Editing an antibody Fv against a chalcone isomerase family protein

The target, a chalcone isomerase family protein from Pseudoalteromonas xiamenensis: MHRFISLFIFFSICVVHSAKAHSTGYESFKPVAGETTYRYLFWDVYSAQLFTPTGQYNPEDPLALLLTYKMTLKGKDIAERSIKEMRLQGLKDKSKQVAWGNTLKTIFPDVGDGDVLLGQKNADGSTSFYYNNNQIGFIDDADFTSWFFNIWLGQKTSEPALRAELLGLEGNKK

The starting Fv: VH: EVQLVESGGGLVQPGGSLRLSCAASGLTDSFYAERWVRQAPGKGLEWVSLIFSDGKIYYADSVKGRFIISRHNSKNILYLQMNSLRAEDTAVYFCARTPFSSDEDVWGQGTAVTVSA VL: DIQLTQSPSFLSASVGDRVTITCRASQGIDKYLAWYQQKPGRAPKLLIYAASNLQSGVPSRFSGSGSGTVFTLTISSLQPEDFATYYCQQDYSLPLTFGQGTKLEIK

This is the structural model for those sequences.
């Protein structure tokens, strides 16, 4: 929450929004756990934090996943990586891989140090994307939404330690 | 399936040069690190050089100034130009590729370099 | 440079045994330690990354734990194909460094 002050540079505009924005906006959401950092080799790639209406993760509930980047990445590479992560978790439908990949390449910008990419799972099962508080995309596909957020939150994630930190689970040795 | 095949090893005199190649196939990811790791006979593993997909390059101090890592992006070939070779450079040289998630961490079978008078 | 010291350097064990190998770093490396298996004449194979994450296709009898400076690789029930040399490697900072290896042989 306290990290959002810099992310709400346009927040004065959002104050004019109707009360209905609260039902779909993450401003009323609670953090599930603290901020955590994803590293690749010796680079910090991004810090991440998960928000939900209750402060607990339930796969059926709305959520917001906030990524604050610490390195430069091309938007197309973020999109391609997203599809690879879905494939590694068992997405076999190649037409979905191509269609969703092309859509994400259109949505995702290039990012650099301090840039914020927010993914929001809406109550109706759609996904909204924000870049530095500006909406940059919307996908009205509940199947996409499930596969996309399972990249971080799914039982078959390639990053189970990151998942545990996002969910506030106790670190158990396995 | 990602596969890596090294070539270019052989016998060379001290002060000589060799260029190692690592041909890659089956590549699907945009984020990765490619590296050379060597293993002297009967010894452990030693990192030699690394190139990231964004073009950043790093060397071990023991080879800095003598070895040059490079990549031919359209052919997917990783190179190691080895100059001013010394006896202590004698090793099997492996190329390896680590994708962002490490799920497709792949190594070649190695190519032997012997530096001997 | 971050030095990694493995213990033991040599281990003799029987099929079915539980085996533990320790890797100690000369400074804190958070969770950024990997474990590799290498058989004679073969390239290393990644088993564990980020201290505890099992690489895809690696049997569940392999597990890793630790953070900071002390890390362990555990094989819960040794199989004939597990006789190999094991290396830890840190990717916390450059230069990337390996432990000296632990040779695991059949008793």
């Amino acid at each position: 929450m306290h990290r959002f002050i810099s992310l709400f540079i346009f927040f004065s505009i959002c104050v004019v929004h109707s009360a209905k924005a609260h039902s779909t906006g993450y401003e009323s959401f609670k953090p599930v756990a603290g901020e955590t950092t994803y590293r690749y080799l010796f680079w910090d790639v991004y810090s991440a934090q998960l928000f939900t209406p209750t402060g607990q993760y339930n796969p059926e509930d709305p959520l917001a996943l906030l990524l604050t980047y610490k390195m430069t990445l091309k938007g197309k590479d973020i999109a391609e990586r997203s599809i690879k992560e879905m494939r590694l978790q068992g997405l076999k439908d190649k037409s979905k891989q191509v269609a969703w990949g092309n859509t994400l390449k259109t949505i995702f910008p290039d990012v650099g140090d301090g840039d914020v990419l927010l993914g929001q799972k809406n109550a109706d099962g759609s996904t909204s994307f924000y870049y530095n508080n500006n909406q940059i995309g919307f996908i009205d596909d509940a199947d996409f939404t499930s596969w996309f957020f399972n990249i971080w939150l799914g039982q078959k994630t390639s990053e189970p330690a990151l998942r545990a930190e996002l969910l506030g689970l106790e670190g158990n040795k396995k | 399936e990602v596969q890596l095949v090294e070539s270019g090893g052989g016998l060379v005199q001290p002060g000589g040069s060799l260029r190692l190649s690592c041909a890659a196939s089956g590549l699907t990811d945009s984020f990765y690190a490619e590296r050379w790791v060597r293993q002297a006979p009967g010894k452990g593993l030693e990192w030699v050089s690394l190139i990231f997909s964004d073009g950043k390059i790093y060397y071990a101090d023991s080879v800095k100034g003598r070895f040059i890592i490079s990549r031919h992006n359209s052919k997917n070939i990783l190179y190691l130009q080895m100059n001013s070779l010394r006896a202590e450079d004698t090793a099997v040289y492996f190329c390896a590729r680590t994708p962002f998630s490490s799920d497709e961490d792949v190594w070649g079978q190695g190519t032997a370099v012997t530096v001997s008078a | 440079d971050i030095q990694l010291t493995q213990s033991p350097s040599f281990l003799s064990a029987s099929v079915g045994d539980r085996v533990t190998i320790t890797c100690r770093a000369s400074q804190g490396i958070d969770k950024y330690l990997a474990w590799y298996q290498q058989k004679p004449g073969r390239a290393p194979k990644l088993l564990i990354y980020a201290a505890s994450n099992l690489q895809s296709g690696v049997p569940s009898r392999f597990s890793g734990s630790g953070s900071g400076t002390v890390f362990t690789l555990t094989i819960s029930s040794l199989q004939p194909e597990d006789f190999a040399t094991y290396y830890c490697q840190q990717d916390y900072s450059l230069p990337l460094t390996f432990g000296q290896g632990t040779k695991l042989e059949i008793k």

The site included a largely hydrophobic strand-and-loop stretch from Arg39 to Trp43, a loop from Met71 to Lys74, and a charged helical face bearing Lys76, Asp77, Glu80, Arg81 and Lys84. Binder residues are marked VH or VL and numbered sequentially along each chain; unmarked residues belong to the target. All structures and outcomes were computational predictions, and none was measured in a laboratory.

Trial 1 combined VH p.Phe100Ile with VL p.Tyr92Lys and p.Ser93Arg, and came out behind the starting design in the prediction. VH Phe100 had rested against Tyr38, Tyr40, Val45 and Arg81, and VL Tyr92 against Arg39, while VL Ser93 grazed Phe42. The edited Fv could not be placed reliably, leaving its contacts unknown.

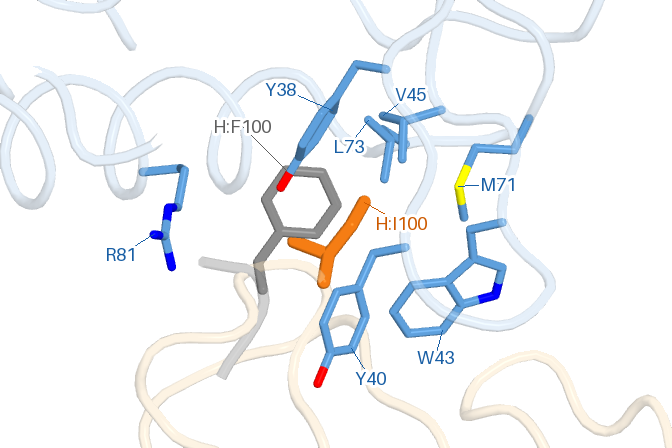
VH p.Phe100Ile near Tyr38, Tyr40, Val45 and Arg81, with the old side chain gray, the new one orange and target residues blue. Throughout, dashed lines are the polar contacts of just the one model drawn; the description keeps to bonds found in a majority of the models.

Trial 2 made VH p.Ser30Gln, p.Phe31Ser and p.Ala33Ile, which were predicted to boost binding greatly and gave the best design so far. The pose shifted. Where VH Phe31 had leaned on Leu73, serine hydrogen-bonded to Asp77 and the Lys74 backbone, partners well suited to a small hydroxyl group. VH Gln30 traded serine's bonds to Asp77 and Glu80 for contact with Lys74 and a backbone bond to Asp77. VH Ile33 lost alanine's backbone bond to Tyr40 but reached the hydrophobic Leu41 and Trp43.

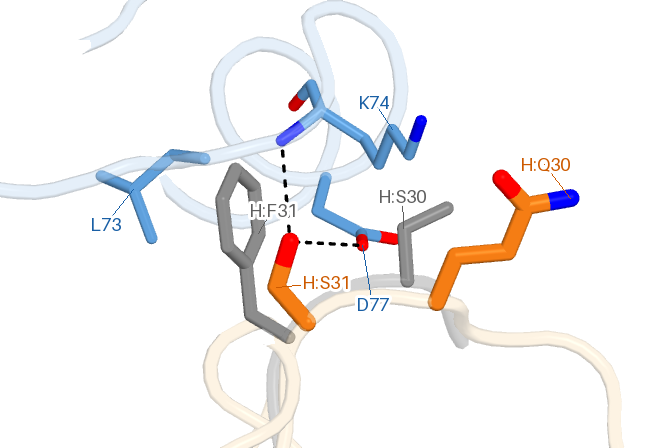
VH p.Phe31Ser and p.Ser30Gln beside Leu73, Lys74 and Asp77, with the old binder laid onto the new pose.

Trial 3, VH p.Gln30Ser, p.Ser31Asn and p.Phe52Leu, came out behind that design in the prediction. VH Ser30 still reached Lys74 and Asp77, but VH Asn31 turned toward Met71, Thr72 and Leu73. VH Leu52 kept the aromatic ring's contact with Trp43 and lost Phe42.

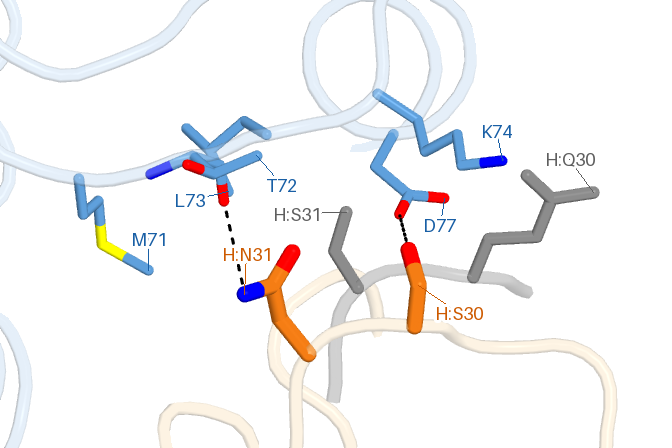
VH p.Ser31Asn and p.Gln30Ser beside Met71 through Lys74 and Asp77.

Trial 4 tested VH p.Ser31Asn alone, and it was predicted to diminish binding. Asparagine bonded to the Thr72 backbone and touched Leu73, retaining only the backbone bond to Asp77 from serine's network. VH Asp29 also came near the like charges of Asp77 and Glu80. The larger amide probably could not fit where the hydroxyl had.

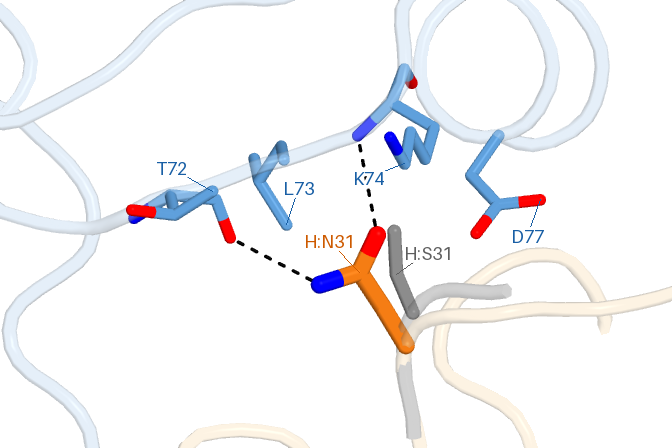
VH p.Ser31Asn with Thr72, Leu73, Lys74 and Asp77.

Trial 5, VH p.Pro99Arg, came out ahead in the prediction and was kept. Proline had made a backbone hydrogen bond to Tyr40, whereas arginine formed salt bridges with Asp77 and Glu80. Pairing with these acids plausibly helped, although other contacts moved too: VH Asp29 gained a salt bridge to Lys74, and VH Gln30 loosened its hold.

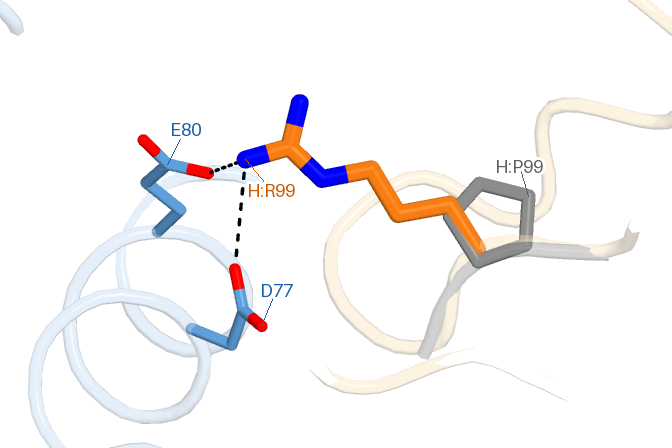
VH p.Pro99Arg with Asp77 and Glu80.

Trial 6 brought VH p.Phe52Met, p.Lys56Phe and p.Asp103Met, together predicted to diminish binding sharply. VH Asp103 had hydrogen-bonded to Tyr40 and formed salt bridges with Arg81 and Lys84; neutral methionine merely lay against Tyr40. VH Met52 kept Trp43 but lost Met71, and VH Phe56 found no stable partner where lysine had grazed both. Losing the charge pairs was a likely, but unisolated, cause.

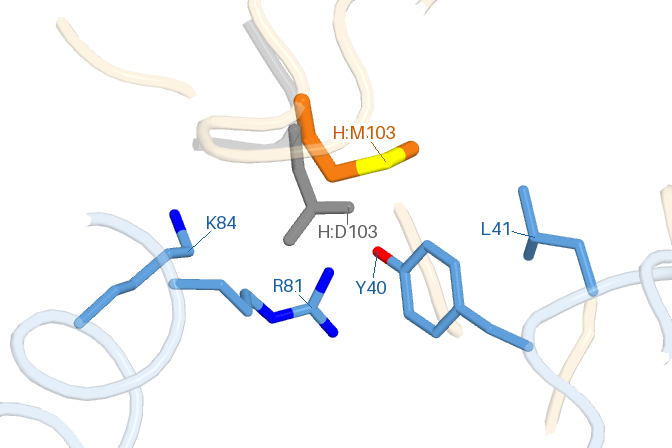
VH p.Asp103Met among Tyr40, Leu41, Arg81 and Lys84.

In trial 7, VH p.Thr98Arg was predicted to boost binding and joined the best design so far. Threonine had hardly reached Tyr40, while the longer arginine hydrogen-bonded to it. The edit also added bulk and positive charge, so the bond need not have been the cause.

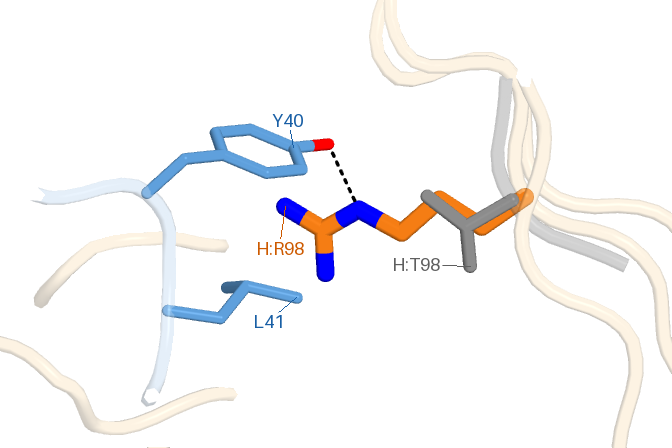
VH p.Thr98Arg beside Tyr40 and Leu41.

Trial 8 joined VH p.Leu50Arg and p.Arg99Lys to VL p.Asp91Ser, and came out far behind in the prediction. Though still positive, VH Lys99 made neither of arginine's salt bridges. VH Arg50 put a charge against Phe42 and lost leucine's contact with Trp43. VL Ser91 touched Phe42 but gave up the backbone bond to it and the contact with Leu41. Any of these losses could have mattered.

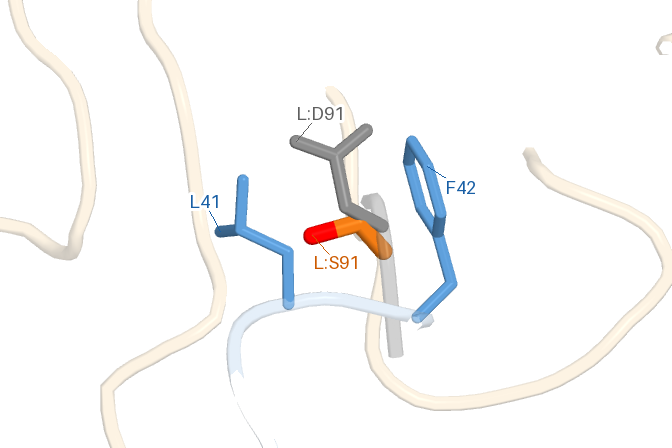
VL p.Asp91Ser beside Leu41 and Phe42.

Trial 9, VH p.Arg98Gln, was predicted to diminish binding. Glutamine hydrogen-bonded to Tyr40 just as arginine had, so the contacts did not explain the drop.

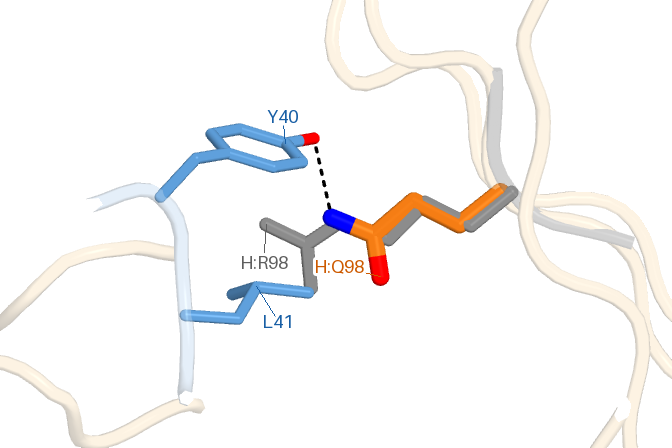
VH p.Arg98Gln with Tyr40 and Leu41.

With VH p.Gln30Asp, p.Arg99Pro and p.Ser102Thr, trial 10 came out ahead in the prediction and became the best design so far. VH Gln30 had only brushed the target; aspartate lay against Lys74 and Lys76, formed a salt bridge with the latter and made a backbone bond to Asp77. VH Pro99 surrendered the bridges to Asp77 and Glu80, and VH Thr102 preserved serine's backbone bond to Lys84. The new charge pair may have offset those lost, but the gain belonged to the edits jointly.

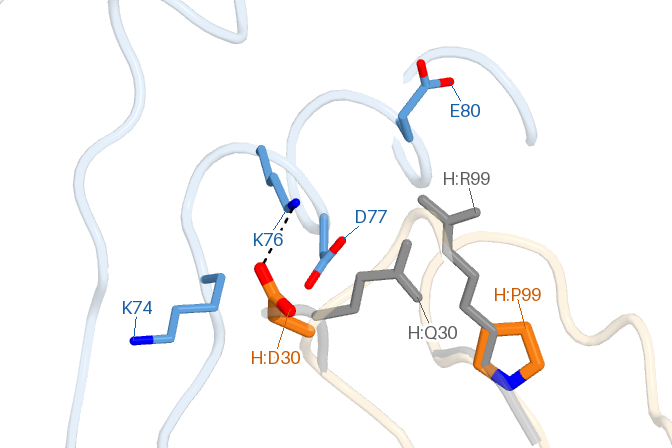
VH p.Gln30Asp and p.Arg99Pro with Lys74, Lys76, Asp77 and Glu80.

Trial 11, VH p.Arg98Asn, fell far behind in the prediction. Arginine by now only grazed Tyr40 and Leu41, whereas asparagine bonded to the first and pressed against the second. However, the pose shifted, and VH Tyr58, VL Lys31 and VL Tyr32 lost hydrogen bonds to Trp43, Ser158 and Arg39, respectively. Arginine may therefore have supported the interface indirectly.

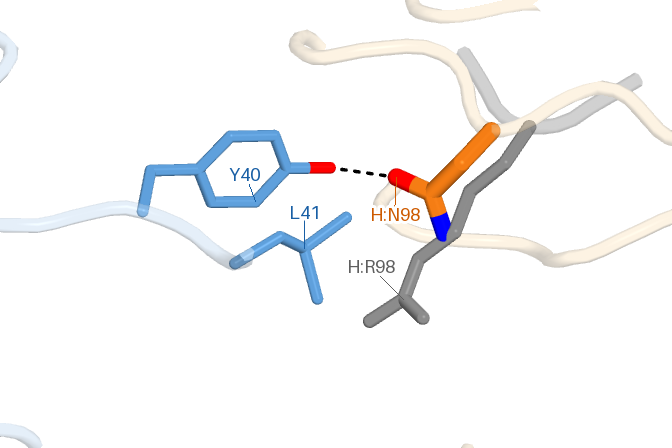
VH p.Arg98Asn next to Tyr40 and Leu41.

In trial 12, VL p.Tyr32His came out about level in the prediction and was not kept. Tyrosine had touched Arg39 and Leu41 and bonded to the Arg39 backbone. Histidine, another polar ring, touched Leu41 and bonded to its backbone instead, apparently an even exchange.

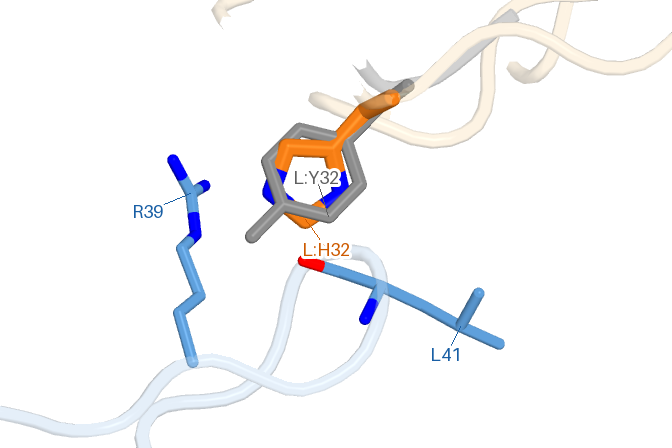
VL p.Tyr32His with Arg39 and Leu41.

Trial 13 made VH p.Ser31Phe, which was predicted to diminish binding greatly. The ring settled on Met71 and Leu73 but could not replace the hydroxyl's bonds to Lys74 and Asp77, and neighbouring VH Asp30 lost its backbone bond to Asp77. As with asparagine, extra bulk seemed a poor substitute for serine's polar fit.

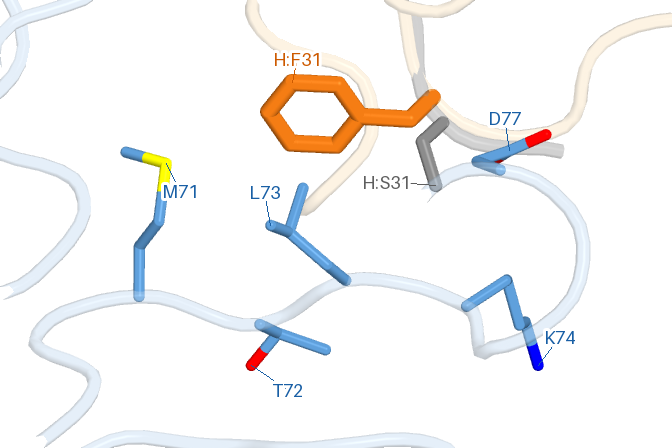
VH p.Ser31Phe beside Met71 through Lys74 and Asp77.

Trial 14 combined VH p.Phe100Leu with VL p.Tyr32Glu and p.Leu94Met, and finished far behind in the prediction. VH Leu100 still met Tyr40 and kept its backbone bond to Arg81, but lost the ring's packing against Leu73 and Arg81. VL Glu32 lost Arg39 despite their opposite charges, while VL Met94 touched Phe42 as leucine had. Removing the two rings was the likeliest cost.

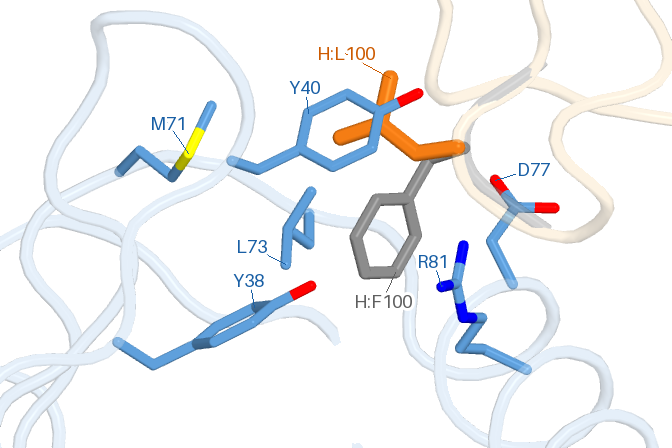
VH p.Phe100Leu among Tyr40, Leu73 and Arg81.

In trial 15, VH p.Asp30Thr and p.Leu50Trp with VL p.Leu96Asp were predicted to diminish binding steeply. VH Thr30 bonded to Asp77 but lost the Lys76 salt bridge, and the bulky VH Trp50 held Phe42 without Trp43. VL Asp96 replaced a hydrophobic neighbour of Phe42 with a carboxylate, which is generally costly to bury. Their separate effects were unresolved.

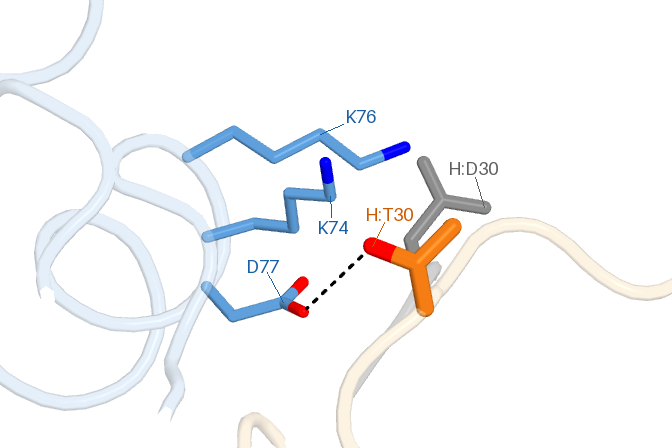
VH p.Asp30Thr with Lys74, Lys76 and Asp77.

Trial 16, VH p.Ser31Phe and p.Ile33Ala with VL p.Leu94Ile, came out far behind in the prediction. VH Phe31 swapped serine's hydrogen bonds for contact with Tyr40, Met71 and Leu73, VH Ala33 no longer reached Trp43, and VL Ile94 stayed on Phe42. The pose shifted and VH Asp30 lost Lys76 and Asp77, suggesting that these CDR-H1 residues depended on one another.

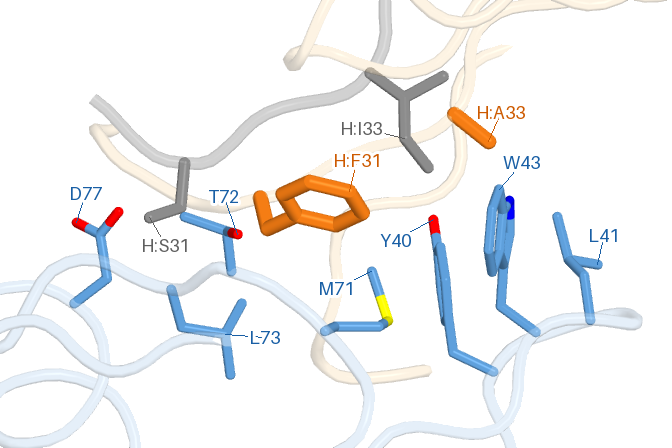
VH p.Ser31Phe and p.Ile33Ala among Tyr40, Trp43, Met71, Leu73 and Asp77.

The best design overall came from trial 10 and was far ahead of the start in the prediction, with a confidently modelled interface. Its net edits were VH p.Ser30Asp, p.Phe31Ser, p.Ala33Ile, p.Thr98Arg and p.Ser102Thr.

Its sequence: VH: EVQLVESGGGLVQPGGSLRLSCAASGLTDDSYIERWVRQAPGKGLEWVSLIFSDGKIYYADSVKGRFIISRHNSKNILYLQMNSLRAEDTAVYFCARRPFSTDEDVWGQGTAVTVSA VL: DIQLTQSPSFLSASVGDRVTITCRASQGIDKYLAWYQQKPGRAPKLLIYAASNLQSGVPSRFSGSGSGTVFTLTISSLQPEDFATYYCQQDYSLPLTFGQGTKLEIK

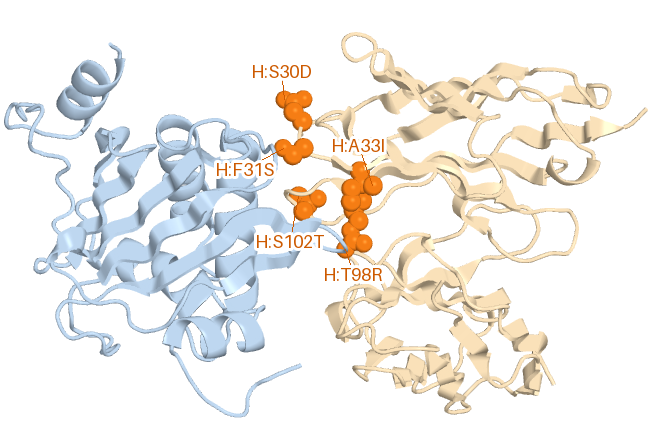
The final complex, with the target pale blue, the binder pale orange and side chains that differ from the start as orange spheres.

Along the target's helix, the predictions favored small polar and acidic partners: VH Ser31 beside Asp77, VH Asp30 facing Lys76, and VH Asp103 facing Arg81 and Lys84. Around Phe42 and Trp43 they favored hydrophobic side chains at VH Ile33, VH Leu50, VH Phe52 and VL Leu96. Rings served nearby, with VH Phe100 against Tyr40 and either tyrosine or histidine at VL position 32. The firmest lessons came from single edits: serine outdid asparagine and phenylalanine at VH position 31, and arginine outdid threonine, glutamine and asparagine at VH position 98 despite little direct contact. Combined edits argued, less conclusively, against putting charges beside Phe42, removing those rings or neutralizing the acids that faced the helix.